# Varying an antibody against an EthD domain-containing protein

The target was an EthD domain-containing protein from the leotiomyceta group of fungi, and the sequence used may represent a single domain of it.

Target sequence: MATLLTLLYPIPAAGAATFDVDYYLNKHIPLARDAWSKYGLTKWSVVKLSPDTGYALQTIMFWDSPQSLGKAMQEAGAEVMGDLKNFSTEKPVVIQGVIAAGNMD

The site lay mainly along a helical stretch from Met73 to Lys85 and the loop that followed, through Pro92. The binder was an antibody Fv, with VH and VL each numbered sequentially along the chain.

Starting design: VH: EVQLVESGGGLVQPDGSLRLSCAVSGYSSISGVYMNWIRQTPGKGLEWVASVDARDITFYNPSVKGRITISRDGSKNTFYLQMNSLRAEDTAVYYCAKLTYLGVEPALDVWGQGTLVTVSS VL: DIQLTQSPSSLSASVGDRVTITCRASKSVKDKWGNDLNWYQQKPGRAPKLLIYAASKLQSGVPSRFSGSGSGTDFTLTISSLQPEDFATYYCQQNLELPYTFGQGTKVEIK

Here is the predicted structure of the unmutated complex.
Amino acid sequence: MATLLTLLYPIPAAGAATFDVDYYLNKHIPLARDAWSKYGLTKWSVVKLSPDTGYALQTIMFWDSPQSLGKAMQEAGAEVMGDLKNFSTEKPVVIQGVIAAGNMD
Amino acid sequence: EVQLVESGGGLVQPDGSLRLSCAVSGYSSISGVYMNWIRQTPGKGLEWVASVDARDITFYNPSVKGRITISRDGSKNTFYLQMNSLRAEDTAVYYCAKLTYLGVEPALDVWGQGTLVTVSS
Amino acid sequence: DIQLTQSPSSLSASVGDRVTITCRASKSVKDKWGNDLNWYQQKPGRAPKLLIYAASKLQSGVPSRFSGSGSGTDFTLTISSLQPEDFATYYCQQNLELPYTFGQGTKVEIK
């Protein structure tokens, strides 16, 4: 059962530091891809969101199964999740679910 | 499902050496694991001893620095704690405990059952 | 180093009692992302077991009678209705900075 992991990074409160997009795209994403590619991460996308959503950026990750995602987090999640503070002042919302329908392959 | 099993404890003389093992079962690889050693005594309670992160960067409590080395052997799914120049105050139950991110929050969520090290003359 | 001081050191209680344990940090354990304070339960001869992380979040499989609260330097673990399996020693732990440190423990005994 294909599984979707979504991270939503909130827009900082007025006067707070911003999200470091360059670090995210050039350092963090390669780190996550290298750490998790052998655990069934199949596809991913990074989306810049409209400001009226309350979120600056969304990352969507597709996994072979909930078990693949769980294994990636348990066995190789510490380096990836420990890096979030290097580019975001705001704690992301982390959501997962099983894909019920779609045409993404 | 995941289990941590410590071994290698026992009775050792002062200034002696001992290597503790933390065998990991239930994972296909330990290369991405952030492992910790925690020891426990009636007098000092729970004390963090050492850590190794996914990049093999190591961290030590100042109280043990220079005498203790943490390492991993990915081919054996095992972490080690090499203990040298042992002293009476090193007598403790030694646990390995894995750092896991629960969502974005770090915690020591999986512990072994511990192995006793006794340092006596 | 961040010292954690628990209160009380021990207590006696009956099944069904509400139990409250406090943990005070010598400096704030709050960073930009929240409070780096965890609670563990330990029974004799067993390893510690994670109950609460990030001050207030309940670990999977832990009964809802356990709850955590507090921020900065002052934290509380509450057991709303004590059960026979809850007689144990409880520890708070910070992982904001190395060395990671633990409270001295609170032993909850049957009255």
């Amino acid at each position: 059962m294909a599984t979707l992991l979504t991270l939503l990074y909130p827009i900082p409160a007025a006067g707070a530091a911003t999200f470091d997009v360059d670090y995210y795209l050039n350092k963090h994403i390669p780190l996550a891809r290298d750490a998790w590619s052998k655990y069934g991460l199949t596809k991913w996308s990074v989306v810049k969101l409209s400001p009226d959503t309350g979120y600056a950026l969304q990352t969507i990750m597709f996994w072979d199964s909930p078990q693949s995602l769980g294994k990636a987090m348990q066995e190789a999640g510490a380096e990836v999740m420990g890096d979030l503070k290097n580019f975001s002042t705001e704690k992301p919302v982390v959501i997962q679910g099983v894909i019920a329908a779609g045409n993404m392959d | 499902e995941v289990q941590l099993v410590e071994s290698g404890g026992g009775l050792v003389q002062p200034d002696g050496s001992l290597r503790l093992s933390c065998a990991v079962s239930g994972y296909s690889s330990i290369s991405g694991v952030y492992m910790n050693w925690i020891r426990q005594t009636p007098g000092k309670g729970l004390e963090w001893v050492a850590s190794v992160d996914a990049r093999d960067i190591t961290f030590y409590n100042p109280s043990v620095k220079g005498r203790i080395t943490i390492s991993r052997d990915g081919s054996k799914n095992t972490f080690y704690l090499q203990m040298n120049s042992l002293r009476a105050e090193d007598t403790a139950v030694y646990y390995c405990a894995k750092l896991t991110y629960l969502g974005v929050e770090p915690a020591l969520d999986v512990w072994g059952q511990g192995t006793l090290v006794t340092v006596s003359s | 180093d961040i010292q954690l001081t628990q209160s009380p050191s021990s207590l006696s209680a009956s099944v069904g009692d509400r139990v409250t344990i406090t943990c005070r940090a010598s400096k704030s354990v709050k960073d930009k992302w929240g409070n780096d304070l965890n609670w563990y339960q330990q029974k004799p001869g067993r390893a510690p077991k994670l109950l609460i992380y990030a001050a207030s979040k309940l670990q999977s499989g832990v009964p809802s009678r356990f709850s955590g609260s507090g921020s900065g330097t002052d934290f509380t673990l509450t057991i709303s209705s004590l059960q026979p399996e809850d007689f144990a020693t409880y520890y708070c732990q910070q992982n904001l900075e190395l060395p990671y440190t633990f409270g001295q423990g609170t032993k909850v005994e049957i009255k």

All structures and changes in binding described here were computed, and none was measured.

## 1. VH Tyr101Val

VH Tyr101, in CDR-H3, packed against target Ala78, Met81 and Gly82. Replacing it with valine was predicted to diminish binding sharply, and the variant could not be placed reliably on the target. Small residues such as alanine and glycine leave a flat patch on a helix, which a ring probably covers better than a short, branched side chain.

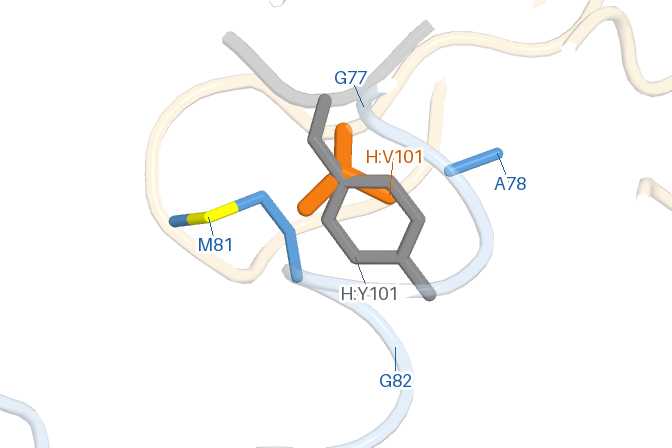
VH Tyr101Val, overlaid on the earlier pose, with the old side chain in gray, the new one in orange, and target Gly77, Ala78, Met81 and Gly82 in blue. Here and below, any dashes link polar atoms that lie close in one sampled model; the description keeps to bonds found in a majority of the models.

## 2. VH Asp53Glu and Gly103Trp

VH Asp53, in CDR-H2, had no lasting target contact, while VH Gly103, in CDR-H3, grazed target Met73 and Met81. With both replaced, computed binding went far down, and no dependable pose emerged. Losing glycine may have strained or crowded the loop, but the effects of the two replacements could not be separated.

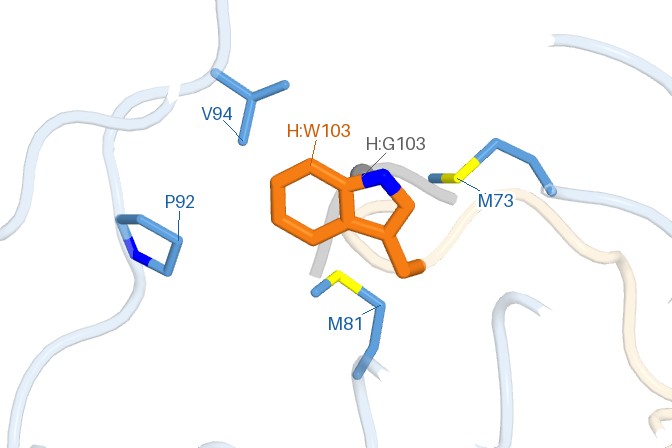
VH Gly103Trp with target Met73, Met81, Pro92 and Val94.

## 3. VH Ala54Leu

In CDR-H2, VH Ala54 rested against target Glu79. The modelled interface deteriorated severely with leucine there, leaving the binding geometry uncertain. A larger hydrophobic group may not have fitted so close to the carboxylate.

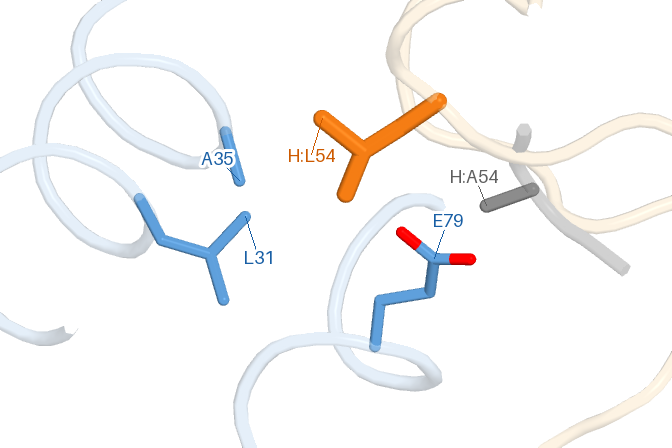
VH Ala54Leu with target Leu31, Ala35 and Glu79.

## 4. VH Gly32Tyr

VH Gly32, in CDR-H1, lay in faint contact with target Glu75, Ala76 and Ala78. The tyrosine variant was predicted to bind more weakly and lacked a convincing pose. A broad, rigid ring may have been hard to accommodate against this acidic part of the helix.

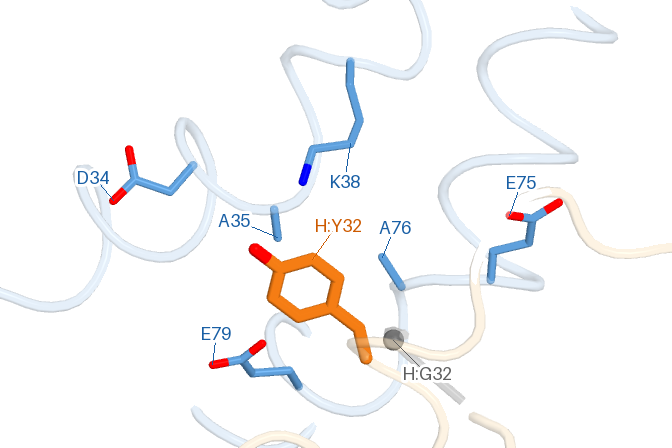
VH Gly32Tyr with nearby target residues, including Asp34, Glu75, Ala76 and Glu79.

## 5. VL Asp31His

VL Asp31, in CDR-L1, formed a salt bridge with target Lys85. Histidine was predicted to destabilize the complex greatly, and its contacts could not be established. The likely cost was the negative charge, since a mostly neutral histidine is a poor partner for lysine.

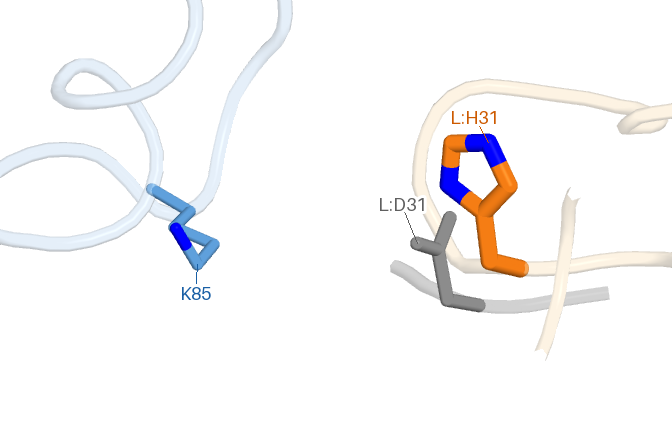
VL Asp31His with target Lys85.

## 6. VH Tyr34Arg

VH Tyr34, in CDR-H1, only brushed target Ala78. Computed binding fell steeply with arginine, and the Fv had no well-defined placement. So light a contact did not explain the loss, though the ring may have supported the neighbouring loops.

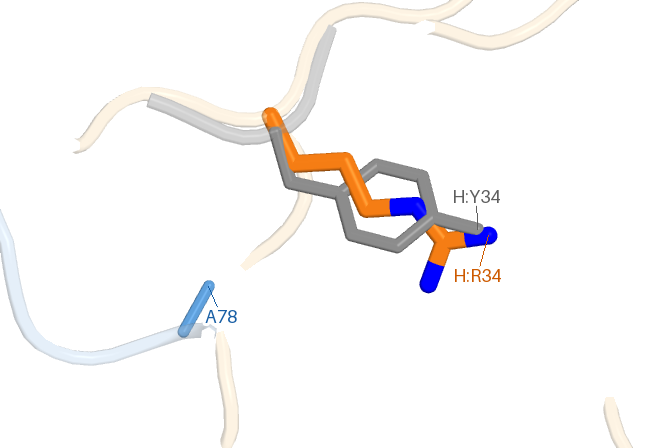
VH Tyr34Arg, overlaid on the earlier pose, with target Ala78.

## 7. VH Glu105Asp and VL Asp36Gln

VH Glu105, in CDR-H3, made a salt bridge with target Lys91, and VL Asp36, in CDR-L1, lightly touched target Lys85. Together, the replacements were predicted to boost binding. Both were carried forward in the best design so far.

The shorter VH Asp105 only just reached target Lys91, and VL Gln36 kept a faint contact with target Lys85. Elsewhere, VL Lys32 gained a hydrogen bond to the backbone of target Lys85. VL Trp33 began packing against target Ser88 but lost its backbone hydrogen bond with target Lys91. The benefit may have come from CDR-L1 settling differently, although neither replacement could be credited alone.

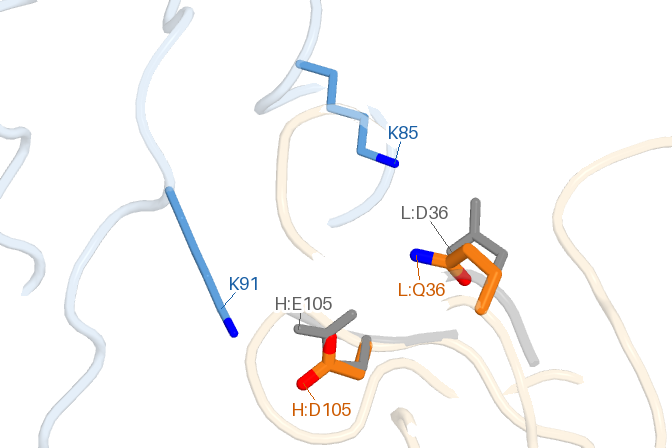
VH Glu105Asp and VL Asp36Gln with target Lys85 and Lys91.

## 8. VH Ser28Thr and Tyr34Arg

Both positions lay in CDR-H1, where VH Ser28 hydrogen-bonded through its backbone to target Glu75 and VH Tyr34 skimmed target Ala78. This variant was predicted to bind far more weakly than the best design so far, with no trustworthy pose. VH Tyr34Arg had already caused a large computed loss alone, so little could be learned about the threonine.

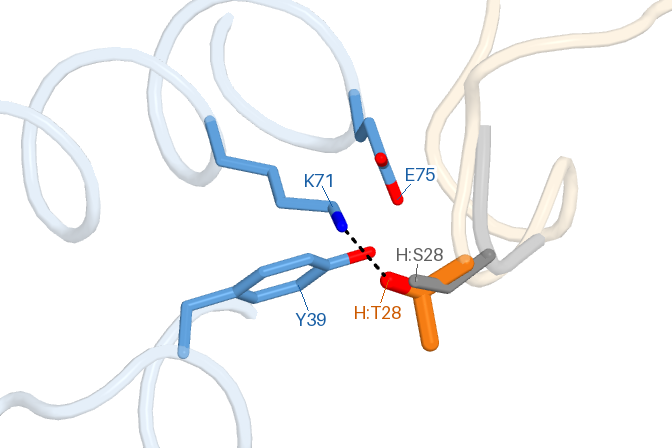
VH Ser28Thr with target Tyr39, Lys71 and Glu75.

## 9. VH Gly103Phe

VH Gly103, now in marginal contact with target Met81, was replaced by phenylalanine alone. The modelled interface deteriorated badly, and the pose was unresolved. Aromatic rings often pair well with methionine, but this position may have lacked room or needed glycine's backbone freedom.

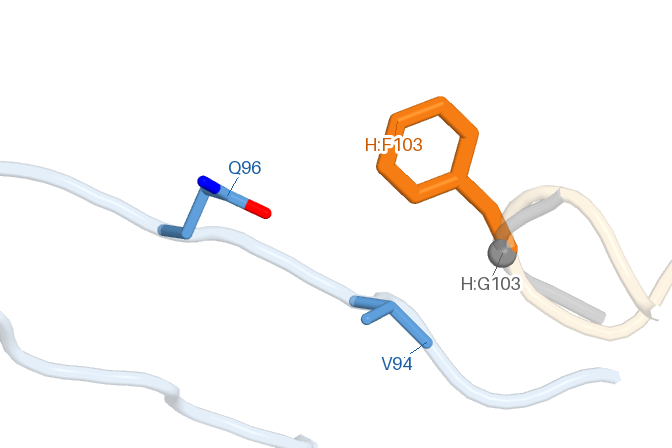
VH Gly103Phe, overlaid on the earlier pose, with target Val94 and Gln96.

## 10. VH Gly103Ala

Alanine added just a methyl group to VH Gly103, at the edge of target Met81. Computed binding dropped heavily, and no reliable arrangement was found. That so small an addition mattered suggested a very tight fit, or a backbone conformation that only glycine adopts easily.

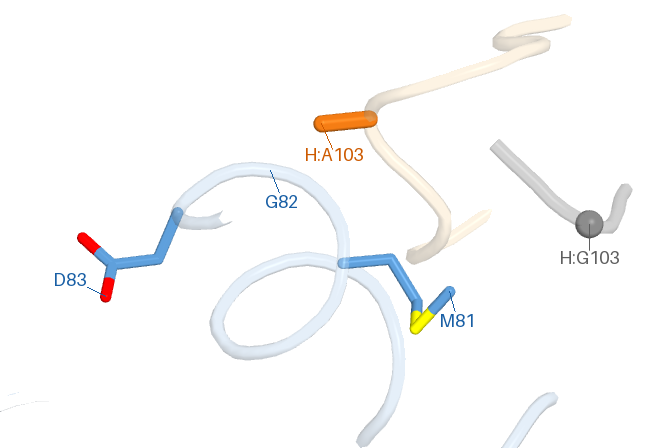
VH Gly103Ala, overlaid on the earlier pose, with target Met81, Gly82 and Asp83.

## 11. VH Gly32Lys

Lysine was placed at VH Gly32, which had been grazing target Glu75, Ala76 and Ala78. The replacement was predicted to stabilize the complex, and it joined the best design so far.

VH Lys32 packed against target Ala76 and formed a salt bridge with target Glu79, while VH Lys98 lost a hydrogen bond to the backbone of target Gln74. Unlike the tyrosine tried earlier, lysine offered a slender, flexible chain with a positive tip. It could probably lie along the helix and deliver that charge to the acid.

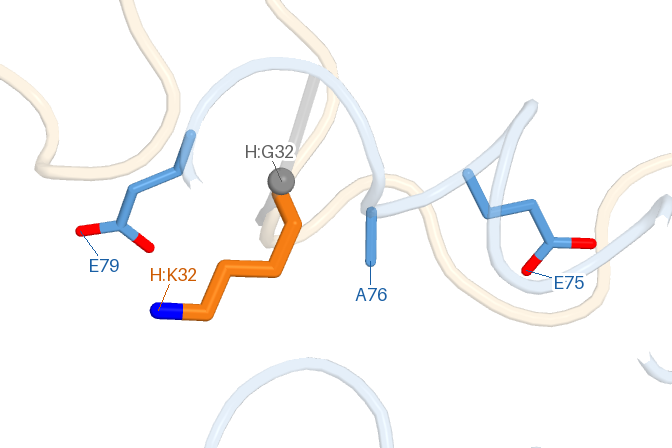
VH Gly32Lys with target Glu75, Ala76 and Glu79.

## 12. VH Val33Asn and Tyr101Ile

VH Val33, in CDR-H1, sat against target Glu75, and VH Tyr101 covered target Ala78, Met81 and Gly82. The pair of replacements was predicted to diminish binding greatly and left the pose in doubt. The result was consistent with the need for a ring suggested by VH Tyr101Val, though the asparagine may also have contributed.

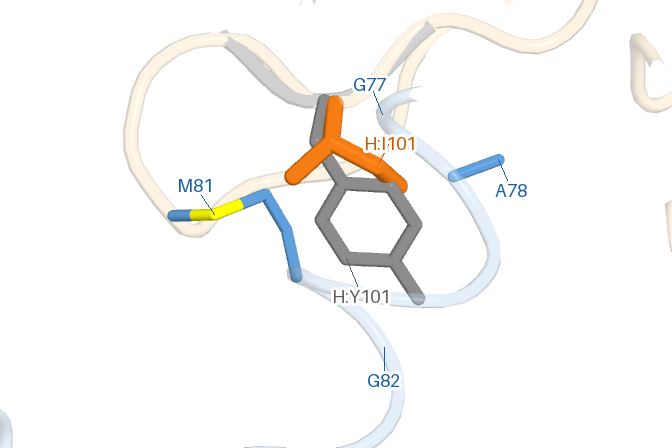
VH Tyr101Ile, overlaid on the earlier pose, with target Gly77, Ala78, Met81 and Gly82.

## 13. VH Gly103Arg

VH Gly103, still skirting target Met81, was exchanged for a long, charged arginine. Computed binding went down sharply, without a credible placement. Small, aromatic and charged side chains had all given similar results here, which pointed to a requirement for glycine itself.

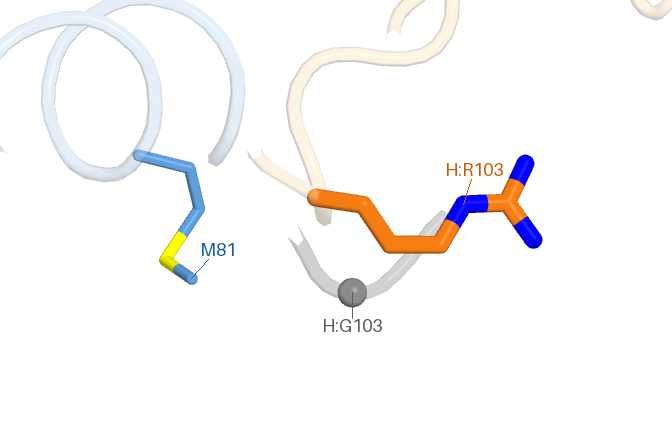
VH Gly103Arg, overlaid on the earlier pose, with target Met81.

## 14. VH Leu108Ile

VH Leu108, in CDR-H3, made no persistent contact with the target. With isoleucine, computed binding stayed about the same, and the replacement was not kept. The new residue also stayed clear of the target, so exchanging similar hydrophobic groups probably altered little.

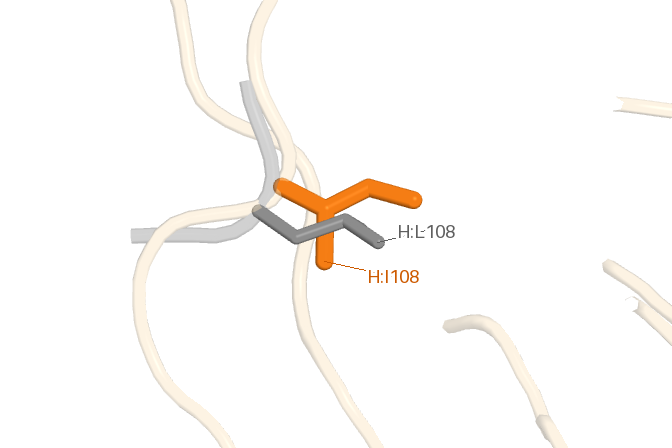
VH Leu108Ile, with no target residue close enough to be drawn.

## 15. VH Arg55Leu and Asp109Gly

At this stage VH Arg55, in CDR-H2, touched target Glu79 only lightly, as VH Asp109, in CDR-H3, did target Gln74. Replacing both was predicted to destabilize the complex severely, and no firm pose was obtained. Removing a positive charge near the target's acid could have hurt, as could loosening the base of CDR-H3, but neither was tested alone.

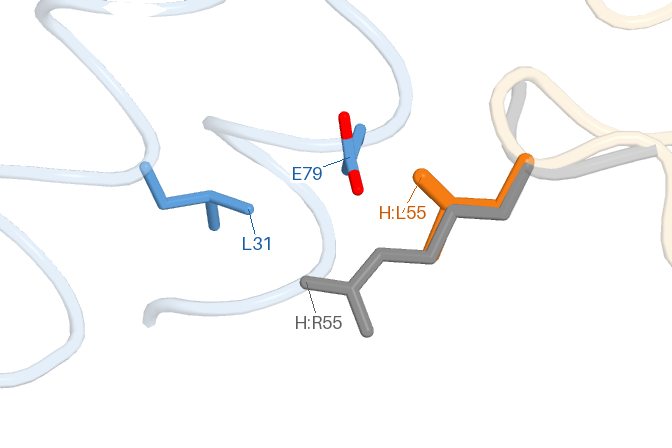
VH Arg55Leu, overlaid on the earlier pose, with target Leu31 and Glu79.

## 16. VL Lys57Asn

VL Lys57, in CDR-L2, held its positive charge close to that of target Lys91. The modelled interface improved with asparagine, and this variant became the best design so far.

VL Asn57 made no steady contact of its own, but VH Asp105 gained a salt bridge with target Lys91. Removing the repulsion probably let the target's lysine settle beside the aspartate. A replacement can thus help without touching the target.

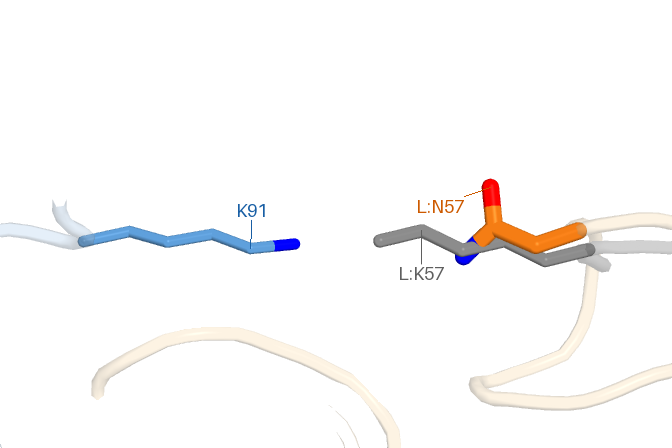
VL Lys57Asn with target Lys91.

## 17. VH Phe59Tyr

VH Phe59, in CDR-H2, had no regular contact with the target. Tyrosine left the modelled interface essentially unchanged and was not adopted. It did not engage the target either, so its added hydroxyl presumably found no partner there.

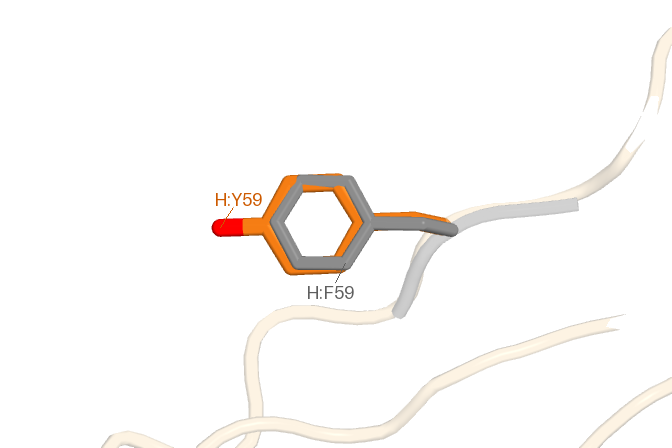
VH Phe59Tyr, with no target residue near enough to be shown.

## The resulting design and what the target favors

The best design overall was variant 16, carrying VH Gly32Lys and Glu105Asp with VL Asp36Gln and Lys57Asn. It was predicted to bind far more tightly than the starting design, with moderate confidence in the modelled interface.

Final design: VH: EVQLVESGGGLVQPDGSLRLSCAVSGYSSISKVYMNWIRQTPGKGLEWVASVDARDITFYNPSVKGRITISRDGSKNTFYLQMNSLRAEDTAVYYCAKLTYLGVDPALDVWGQGTLVTVSS VL: DIQLTQSPSSLSASVGDRVTITCRASKSVKDKWGNQLNWYQQKPGRAPKLLIYAASNLQSGVPSRFSGSGSGTDFTLTISSLQPEDFATYYCQQNLELPYTFGQGTKVEIK

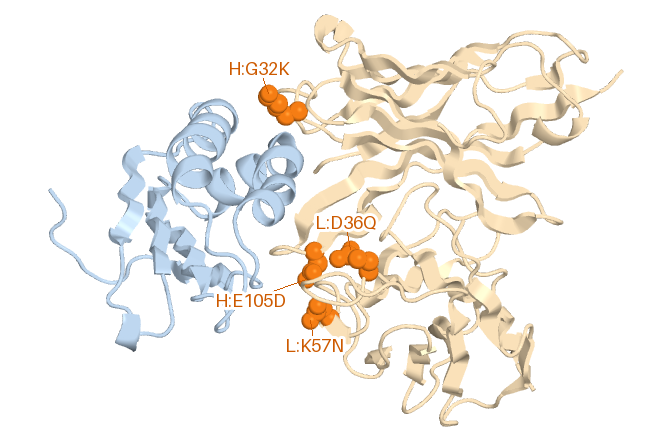
The whole final complex, with the target in pale blue, the binder in pale orange and the side chains that differ from the start as orange spheres.

The predictions favored positive charge facing the target's acids. In the final model, VH Lys32 formed salt bridges with target Asp34 and Glu79, and VH Arg55 also paired with that glutamate. Nearby, VH Tyr27 and Lys98 hydrogen-bonded to target Gln74, and VH Ser28 and Ser29 to target Glu75.

Opposite the target's lysines, the predictions favored acids: VL Asp31 for target Lys85 and VH Asp105 for target Lys91, with a neutral residue at VL position 57. Aromatic rings supplied much of the packing. VH Tyr101 lay over target Ala78, Met81 and Gly82, and VH Tyr34 against target Ala78. VL Trp33, which was never varied, spread across the target from Leu84 to Pro92 and hydrogen-bonded to its loop backbone, as did VL Lys32.

The predictions argued against replacing VH Gly103, enlarging VH Ala54 to leucine, putting tyrosine at VH position 32, giving up the rings of VH Tyr34 and Tyr101 or the charge of VL Asp31, and leaving a positive charge beside target Lys91.